# Fitting a minibinder to a DUF1844 protein

Our target is a DUF1844 domain-containing protein from a Planctomycetota bacterium. Its site is mostly helical, with hydrophobic side chains among charged ones, and takes in some loop residues too.

Here is the target: MAASDPGMPDPADAQPRTMTFLTFLRGLANEALIQFGSIPHPLTGERSVNLPYAAATVEILGILLDKSEGRRTPEEDEYLRTVVKSLGERLAKARAESAGTP

And here is our starting minibinder: GLADRVERMLAAEPGQPIESSDLVLLVDDHLSDNGDDSATATVEAIATALSAASAYAERNGVPFDRRDQVRVFIDVNRDNPDVVELLRRRFLQ

In silico complex, binder last:
């Protein structure tokens, strides 16, 4: 029983997407935002800061940027560069606030 | 600009849900590139991202809860009351 709506994707059209490099990168970036406390945890609704984990996730994205050099689609390249830069800036800011860096 | 970046990101994975974190990070990068973190600049960037995501969603039949995304941006900016007030007035009246 399918009450199809023209504005809703047909189940056949909305088939589950396989994991792509871009989907994977989007997941890591989301995890980092949660770990920074920038967005609340989706399951608990709680906001918390786990700076060591956020830093590790940013480091992983940087490693991926380096190790995938020359092998990225334009969209993957743009996104990965964007999130490494943006999350790196959030990490530096969070470290300064947390440590009172002189 | 930012609108084009939002559309490119979403079009790269057609049929996937629009993720709240995508818009947050694209707005972040845009504001960082401009060196302007004023409340006005922040709200304008958010408005641009929301408009682009809404237009993409309408054209492609992808679900997008604009009001829910606005609430995400309010939560992200909760330490900036000027941004929160401007977002509420503009998008949640």
């Amino acid at each position: 029983m399918a009450a199809s709506d023209p504005g809703m994707p047909d189940p056949a059209d909305a088939q589950p997407r396989t994991m792509t490099f871009l989907t994977f990168l989007r997941g890591l970036a989301n995890e980092a935002l949660i770990q920074f406390g920038s967005i609340p945890h989706p399951l608990t609704g709680e906001r918390s800061v786990n700076l060591p984990y956020a830093a590790a996730t940013v480091e992983i994205l940087g490693i991926l940027l380096d190790k995938s050099e020359g092998r990225r689609t334009p969209e993957e390249d743009e996104y990965l560069r964007t999130v490494v830069k943006s999350l790196g800036e959030r990490l530096a800011k969070a470290r300064a606030e947390s440590a009172g860096t002189p | 600009g930012l609108a084009d970046r939002v559309e490119r990101m979403l079009a790269a994975e057609p049929g996937q849900p629009i993720e709240s974190s995508d818009l947050v990070l694209l707005v972040d990068d845009h504001l960082s590139d401009n060196g302007d973190d004023s409340a006005t600049a922040t709200v304008e960037a958010i408005a641009t991202a929301l408009s682009a995501a809404s237009a993409y969603a309408e054209r492609n039949g992808v679900p997008f809860d604009r009001r829910d995304q606005v609430r995400v941006f309010i939560d992200v900016n909760r330490d900036n009351p000027d941004v929160v007030e401007l977002l509420r007035r503009r998008f949640l009246q």

The binder's first helix meets target Glu78 and Tyr79, its second spans target Arg26, Leu33, Lys85 and Arg90, and its fourth reaches target Arg47. All structures and binding outcomes here are computational estimates, and none has been measured. Each round applies one or more replacements to the best binder so far, which we'll call the template.

## Round 1: D28Y

We begin in the second helix with D28Y, which scores below the template. Binder Asp28 forms a salt bridge with target Arg90, a charge pairing that tyrosine cannot supply. That may be the cost, but the variant's placement is too uncertain to show us new contacts. We keep the aspartate.

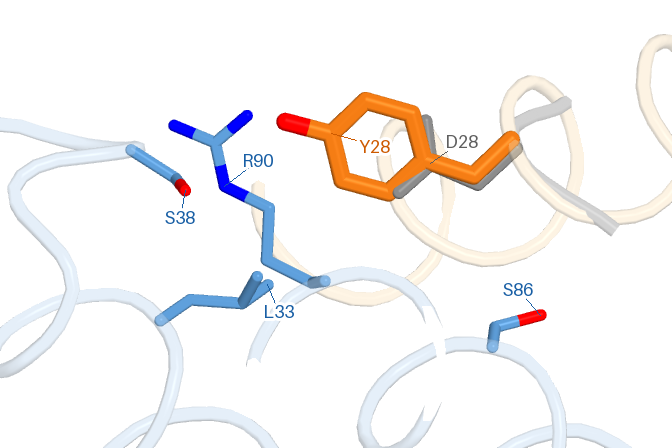
D28Y with target Leu33, Ser38, Ser86 and Arg90, showing the old side chain in gray, the new in orange and the target's residues in blue. Only one of the repeated predictions is pictured each time, with dashes for its possible hydrogen bonds; the description keeps to bonds found in a majority of the models.

## Round 2: L25F

L25F, a turn earlier on that helix, scores far above the template. The leucine rests against target Leu33, Val83 and Leu87. Phenylalanine keeps those neighbours and also reaches target Ala29 and Ser86, so the larger ring probably fills this mostly hydrophobic patch more completely.

Elsewhere, binder Asp28 settles against target Ser86 and binder Val76 engages target Ser38 and Arg90, while binder Glu13 lets go of target Thr23. We carry L25F forward.

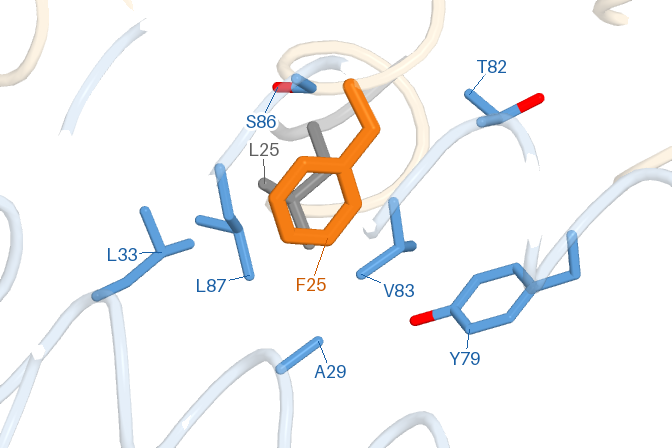
L25F among target Ala29, Leu33, Val83, Ser86 and Leu87.

## Round 3: R8W

With R8W, in the first helix, the design scores below the template. Binder Arg8 pairs with target Glu78, whereas tryptophan lies across target Pro74, Glu75 and Glu78. This acidic stretch seems to suit a positive charge better than a broad ring, and the arginine stays.

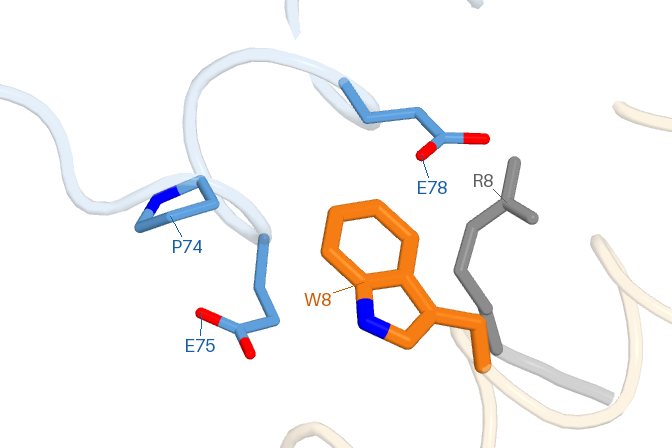
R8W beside target Pro74, Glu75 and Glu78.

## Round 4: D22V

Back in the second helix, D22V scores about level with the template. The aspartate's salt bridge to target Arg26 gives way to valine packing against target Arg26 and Tyr79. Perhaps the nonpolar contact makes up for the lost charge pair. The template is unchanged.

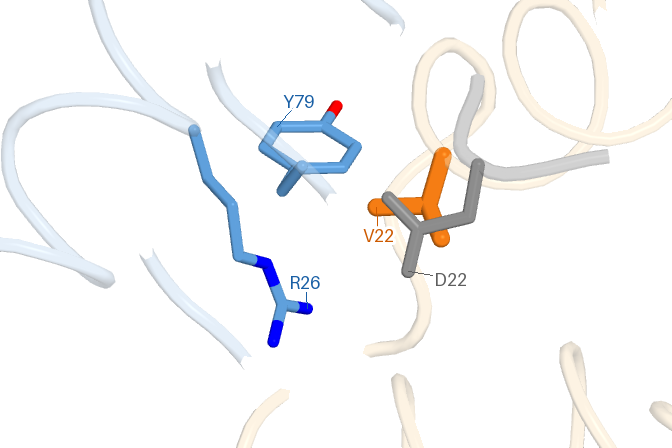
D22V with target Arg26 and Tyr79.

## Round 5: R5V, A12G, E19D, D28T

Together, R5V, A12G, E19D and D28T score far below the template. In the first helix, binder Arg5 bonds to target Glu78 and Thr82, and binder Ala12 touches target Glu75. The binder's loop residue Glu19 leans on target Arg26, and its Asp28 holds target Ser86 and Arg90.

No reliable arrangement emerges for the variant. Removing charges at separate parts of the site could explain the drop, but we cannot single out one replacement, and we keep none.

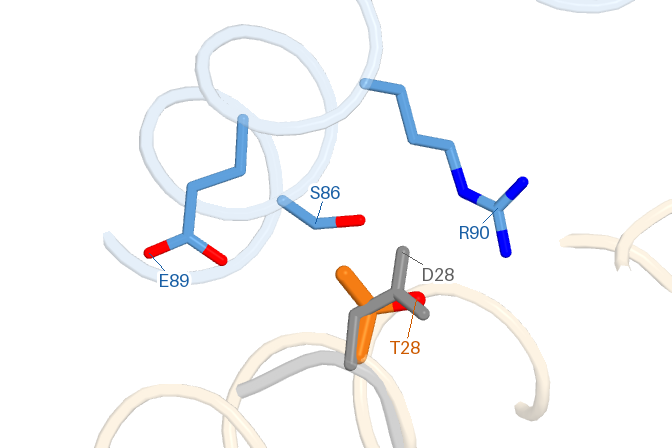
D28T near target Ser86, Glu89 and Arg90, with the variant laid onto the earlier design's pose.

## Round 6: D22Y, D28N, D75F, R78Y

Next come D22Y, D28N, D75F and R78Y, and the result scores far below the template. Binder Asp22, Asp28 and Asp75 pair with target Arg26, Arg90 and Arg47 respectively, while binder Arg78 hydrogen-bonds to the backbone of target Gly37. The variant cannot be placed with confidence. Taking so much negative charge away from the target's arginines is a plausible cause, and we discard the set.

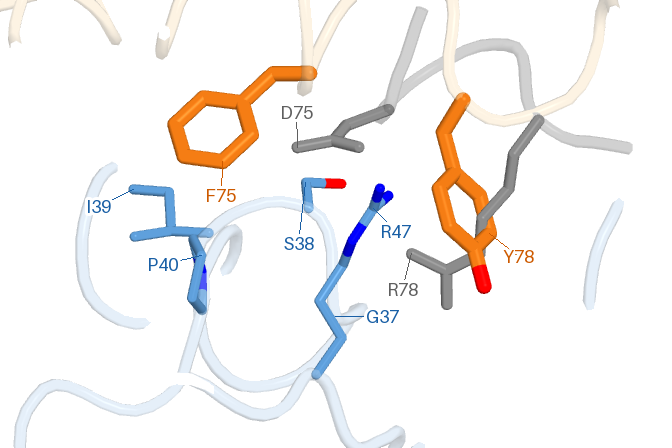
D75F and R78Y by target Gly37, Ser38, Ile39, Pro40 and Arg47.

## Round 7: V24Y, L26T

The second-helix pair V24Y and L26T scores below the template. Binder Val24 only grazes target Arg90, while the tyrosine sits against target Leu33. Binder position 26 just brushes target Thr82 with either side chain. Notice, though, that binder Asp28 loses its bridge to target Arg90, and binder Asp29 its packing against target Lys85. Those indirect losses may outweigh the new contact. Neither replacement stays.

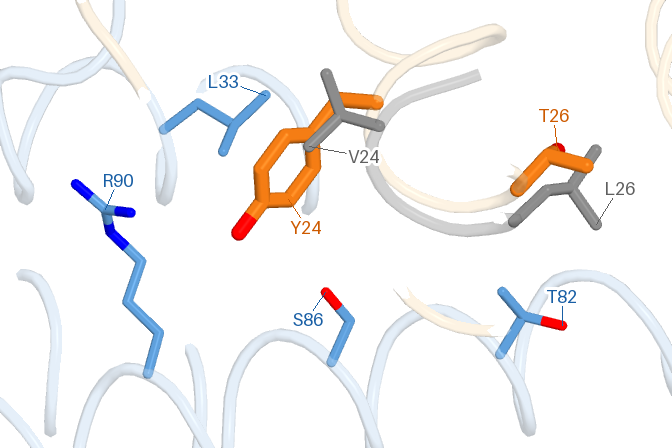
V24Y and L26T with target Leu33, Thr82, Ser86 and Arg90.

## Round 8: D28N

On its own, D28N scores far below the template. The aspartate hydrogen-bonds to target Ser86 and pairs with target Arg90; asparagine manages only a faint touch on that serine. Binder Val76 also loses hold of target Ser38 and Arg90.

Because aspartate and asparagine are nearly the same size, we can infer that the carboxylate matters, which fits the tyrosine and threonine variants too. The binder retains Asp28.

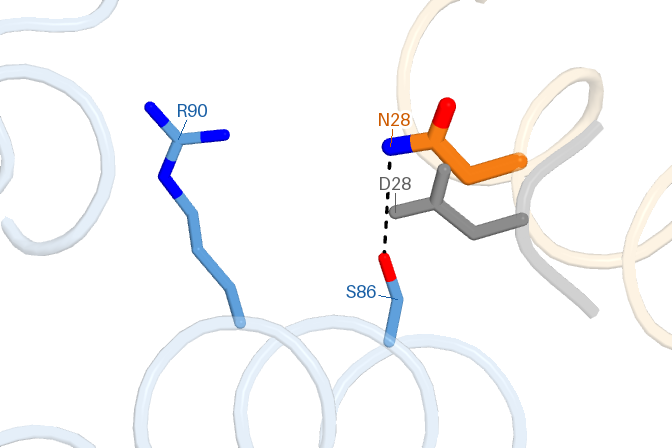
D28N beside target Ser86 and Arg90.

## Round 9: E19R, D22N

Combining E19R with D22N gives a design that scores far below the template. Binder position 19 still lies against target Arg26, now with a like charge. Binder position 22 trades its bridge to that arginine for a hydrogen bond and packing with target Tyr79. Since valine is tolerated there, losing the bridge alone seems insufficient; adding a positive charge at the same time may be the trouble. We drop both.

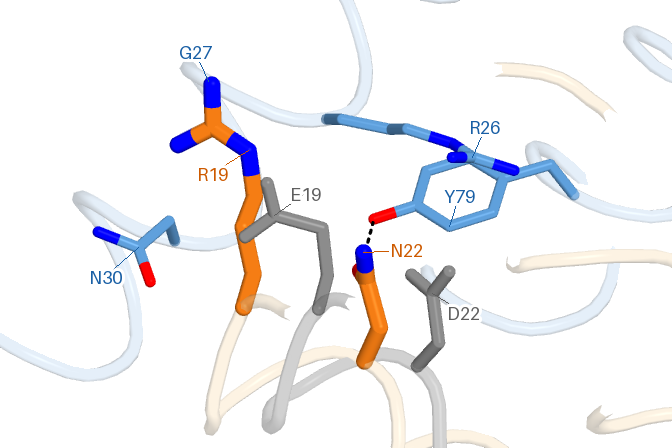
E19R and D22N around target Arg26, Gly27, Asn30 and Tyr79.

## Round 10: Q16D, D22Y, D33E, V76Q

Now take Q16D, D22Y, D33E and V76Q, which jointly score far below the template. The binder's loop position 16 goes from a hydrogen bond with target Arg17 to salt bridges with target Arg17 and Arg26. Binder Gln76 hydrogen-bonds to target Arg90 and the backbone of target Ser38, without valine's packing.

Meanwhile, binder Tyr22 swaps a salt bridge for packing against target Arg26 and Tyr79, the longer Glu33 of the binder loses target Lys85, and binder Ser32 loses target Glu89. Loosening that end of the second helix may contribute, though nothing isolates it. The template stands.

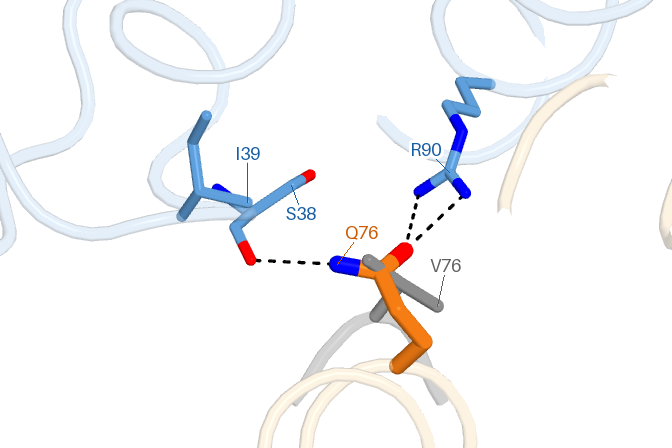
V76Q near target Ser38, Ile39 and Arg90.

## Round 11: E19Y, S21Q, L26F, Q69A

The variant carrying E19Y, S21Q, L26F and Q69A scores above the template. Where binder Leu26 hardly reaches target Thr82, phenylalanine lies against target Glu78, Tyr79 and Thr82. Binder Gln21 preserves serine's hydrogen bond to target Asn30 and extends to target Leu33. Binder Tyr19 maintains the contact with target Arg26, and binder position 69 has no lasting contact either way.

Binder Asp22 also gains packing and a hydrogen bond with target Tyr79. Fuller packing along the second helix is a likely explanation, but the credit belongs to the group, and all four go forward.

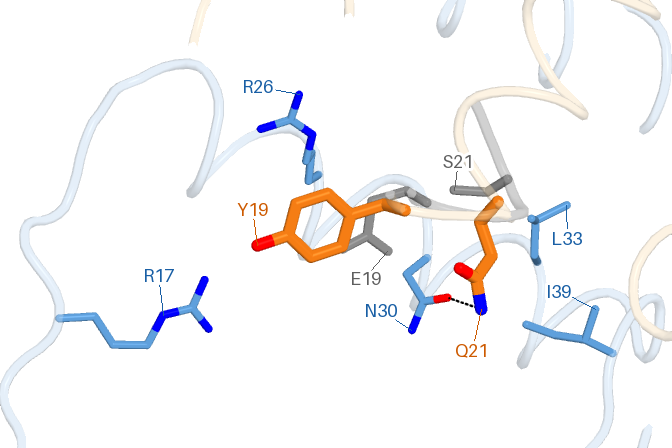
S21Q and E19Y with target Arg17, Arg26, Asn30, Leu33 and Ile39.

## Round 12: A11G

A11G scores roughly even with the template. Neither residue at this first-helix position engages the target consistently. Glycine generally destabilizes helices, but we see no clear penalty here, and the alanine remains.

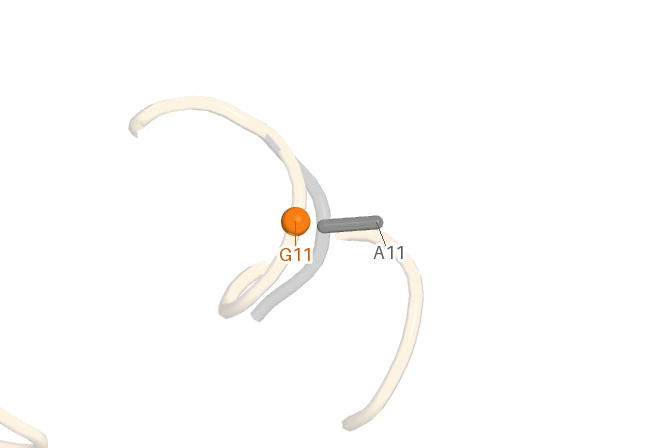
A11G, with no target residue close enough to draw.

## Round 13: E13K, D22M, D33Y, V76S

With E13K, D22M, D33Y and V76S, the binder scores far below the template. It also sits differently. Binder Glu13 and Asp22 both pair with target Arg26 in the template; now the lysine pairs with target Glu78, and the methionine meets target Glu78, Tyr79 and Thr82. Binder position 33 moves from target Lys85 to Arg90, and binder position 76 leaves target Ser38 to skim target Arg26.

The original acids may help align the binder, although the shift prevents us from judging the replacements separately. We keep none.

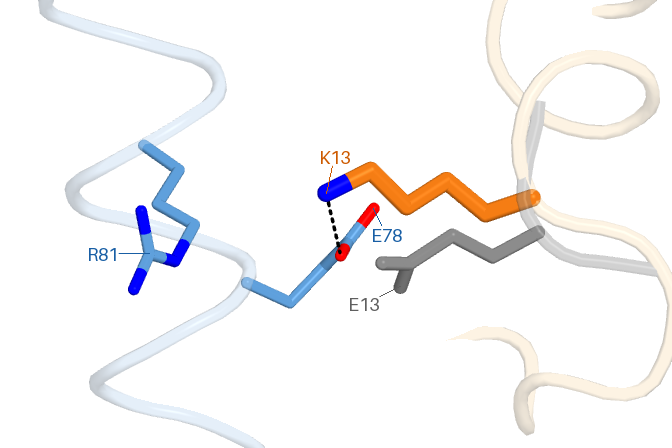
E13K near target Glu78 and Arg81, with the old binder laid onto the new pose.

## Round 14: S20P

At the start of the second helix, S20P scores about the same as the template. Neither serine nor proline holds a target contact, and proline is often tolerated where a helix begins. Binder Asp75 slips off target Ile39 at no evident cost. We stay with serine.

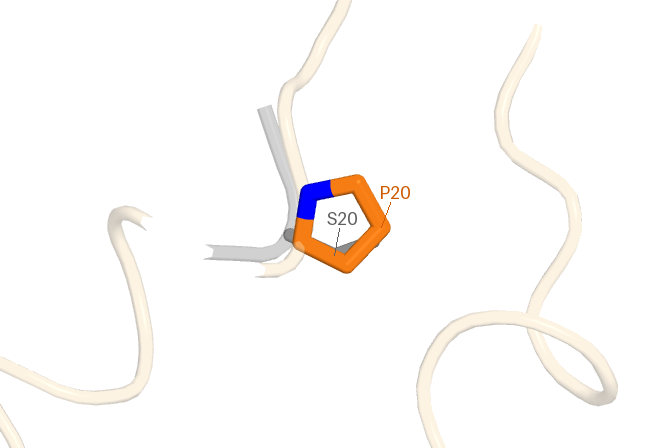
S20P, with no target residue near enough to appear.

## Round 15: V76E

In the fourth helix, V76E scores below the template. The valine nestles against target Ser38, and their backbones share a hydrogen bond. Glutamate gives up both for a salt bridge with target Arg90. That arginine already has binder Asp28 as a partner, so another acid may add too little to repay the lost loop contacts. Valine stays.

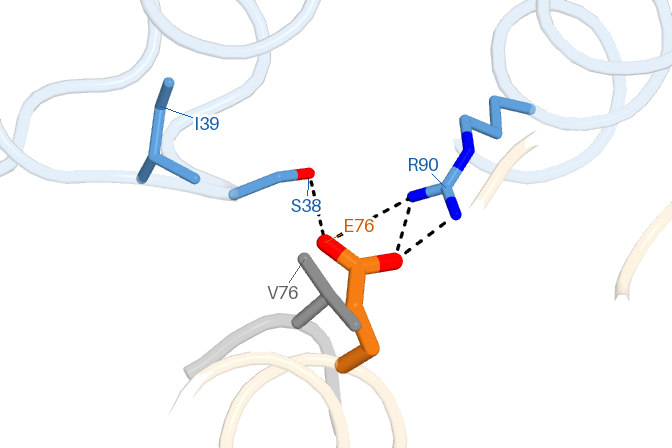
V76E beside target Ser38, Ile39 and Arg90.

## Round 16: T42R, L86E

T42R and L86E, in the third and fifth helices, together score above the template. Binder Thr42 has no stable target contact, and the arginine lands near the like charge of target Arg90. Binder position 86 stays out of the interface, while binder Glu13 loses its hydrogen bond to target Thr20. These contacts don't explain the gain. Both replacements are kept.

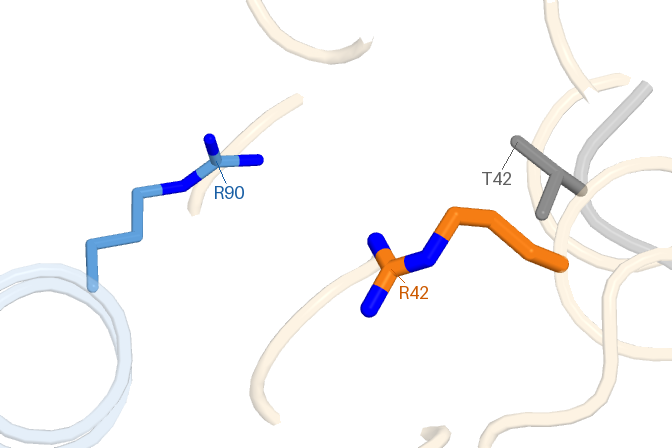
T42R with target Arg90.

## What this target wants from a binder

That last variant is our best design, scoring far above the start with a confidently predicted interface. It carries E19Y, S21Q, L25F, L26F, T42R, Q69A and L86E.

Here is its sequence: GLADRVERMLAAEPGQPIYSQDLVFFVDDHLSDNGDDSATARVEAIATALSAASAYAERNGVPFDRRDAVRVFIDVNRDNPDVVEELRRRFLQ

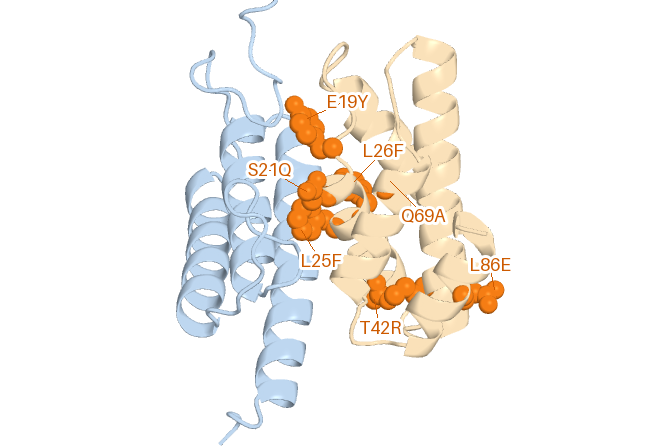
The whole final complex, with the target in pale blue, the binder in pale orange and side chains that differ from the start as orange spheres.

So what do the predictions favor? The clearest answers lie on the binder's second helix: phenylalanine at 25, against target Leu33, Val83 and Leu87, and aspartate at 28, holding target Ser86 and Arg90. Aromatic rings at binder positions 19 and 26, with glutamine at 21, are favored as part of a group.

Around that centre, the predictions favor complementary charges: binder Arg5 and Arg8 facing target Glu78, binder Glu13 and Asp22 facing target Arg26, and binder Asp29 and Asp33 facing target Lys85. Binder position 22 also accepts valine, and at binder position 76, valine against target Ser38 is preferred to glutamate.

For predicted binding, then, avoid neutralizing binder Asp28, trading binder Arg8 for a bulky ring, or stripping several acids from the face that meets the target's arginines. And whenever a replacement adds a contact, ask which existing ones it costs.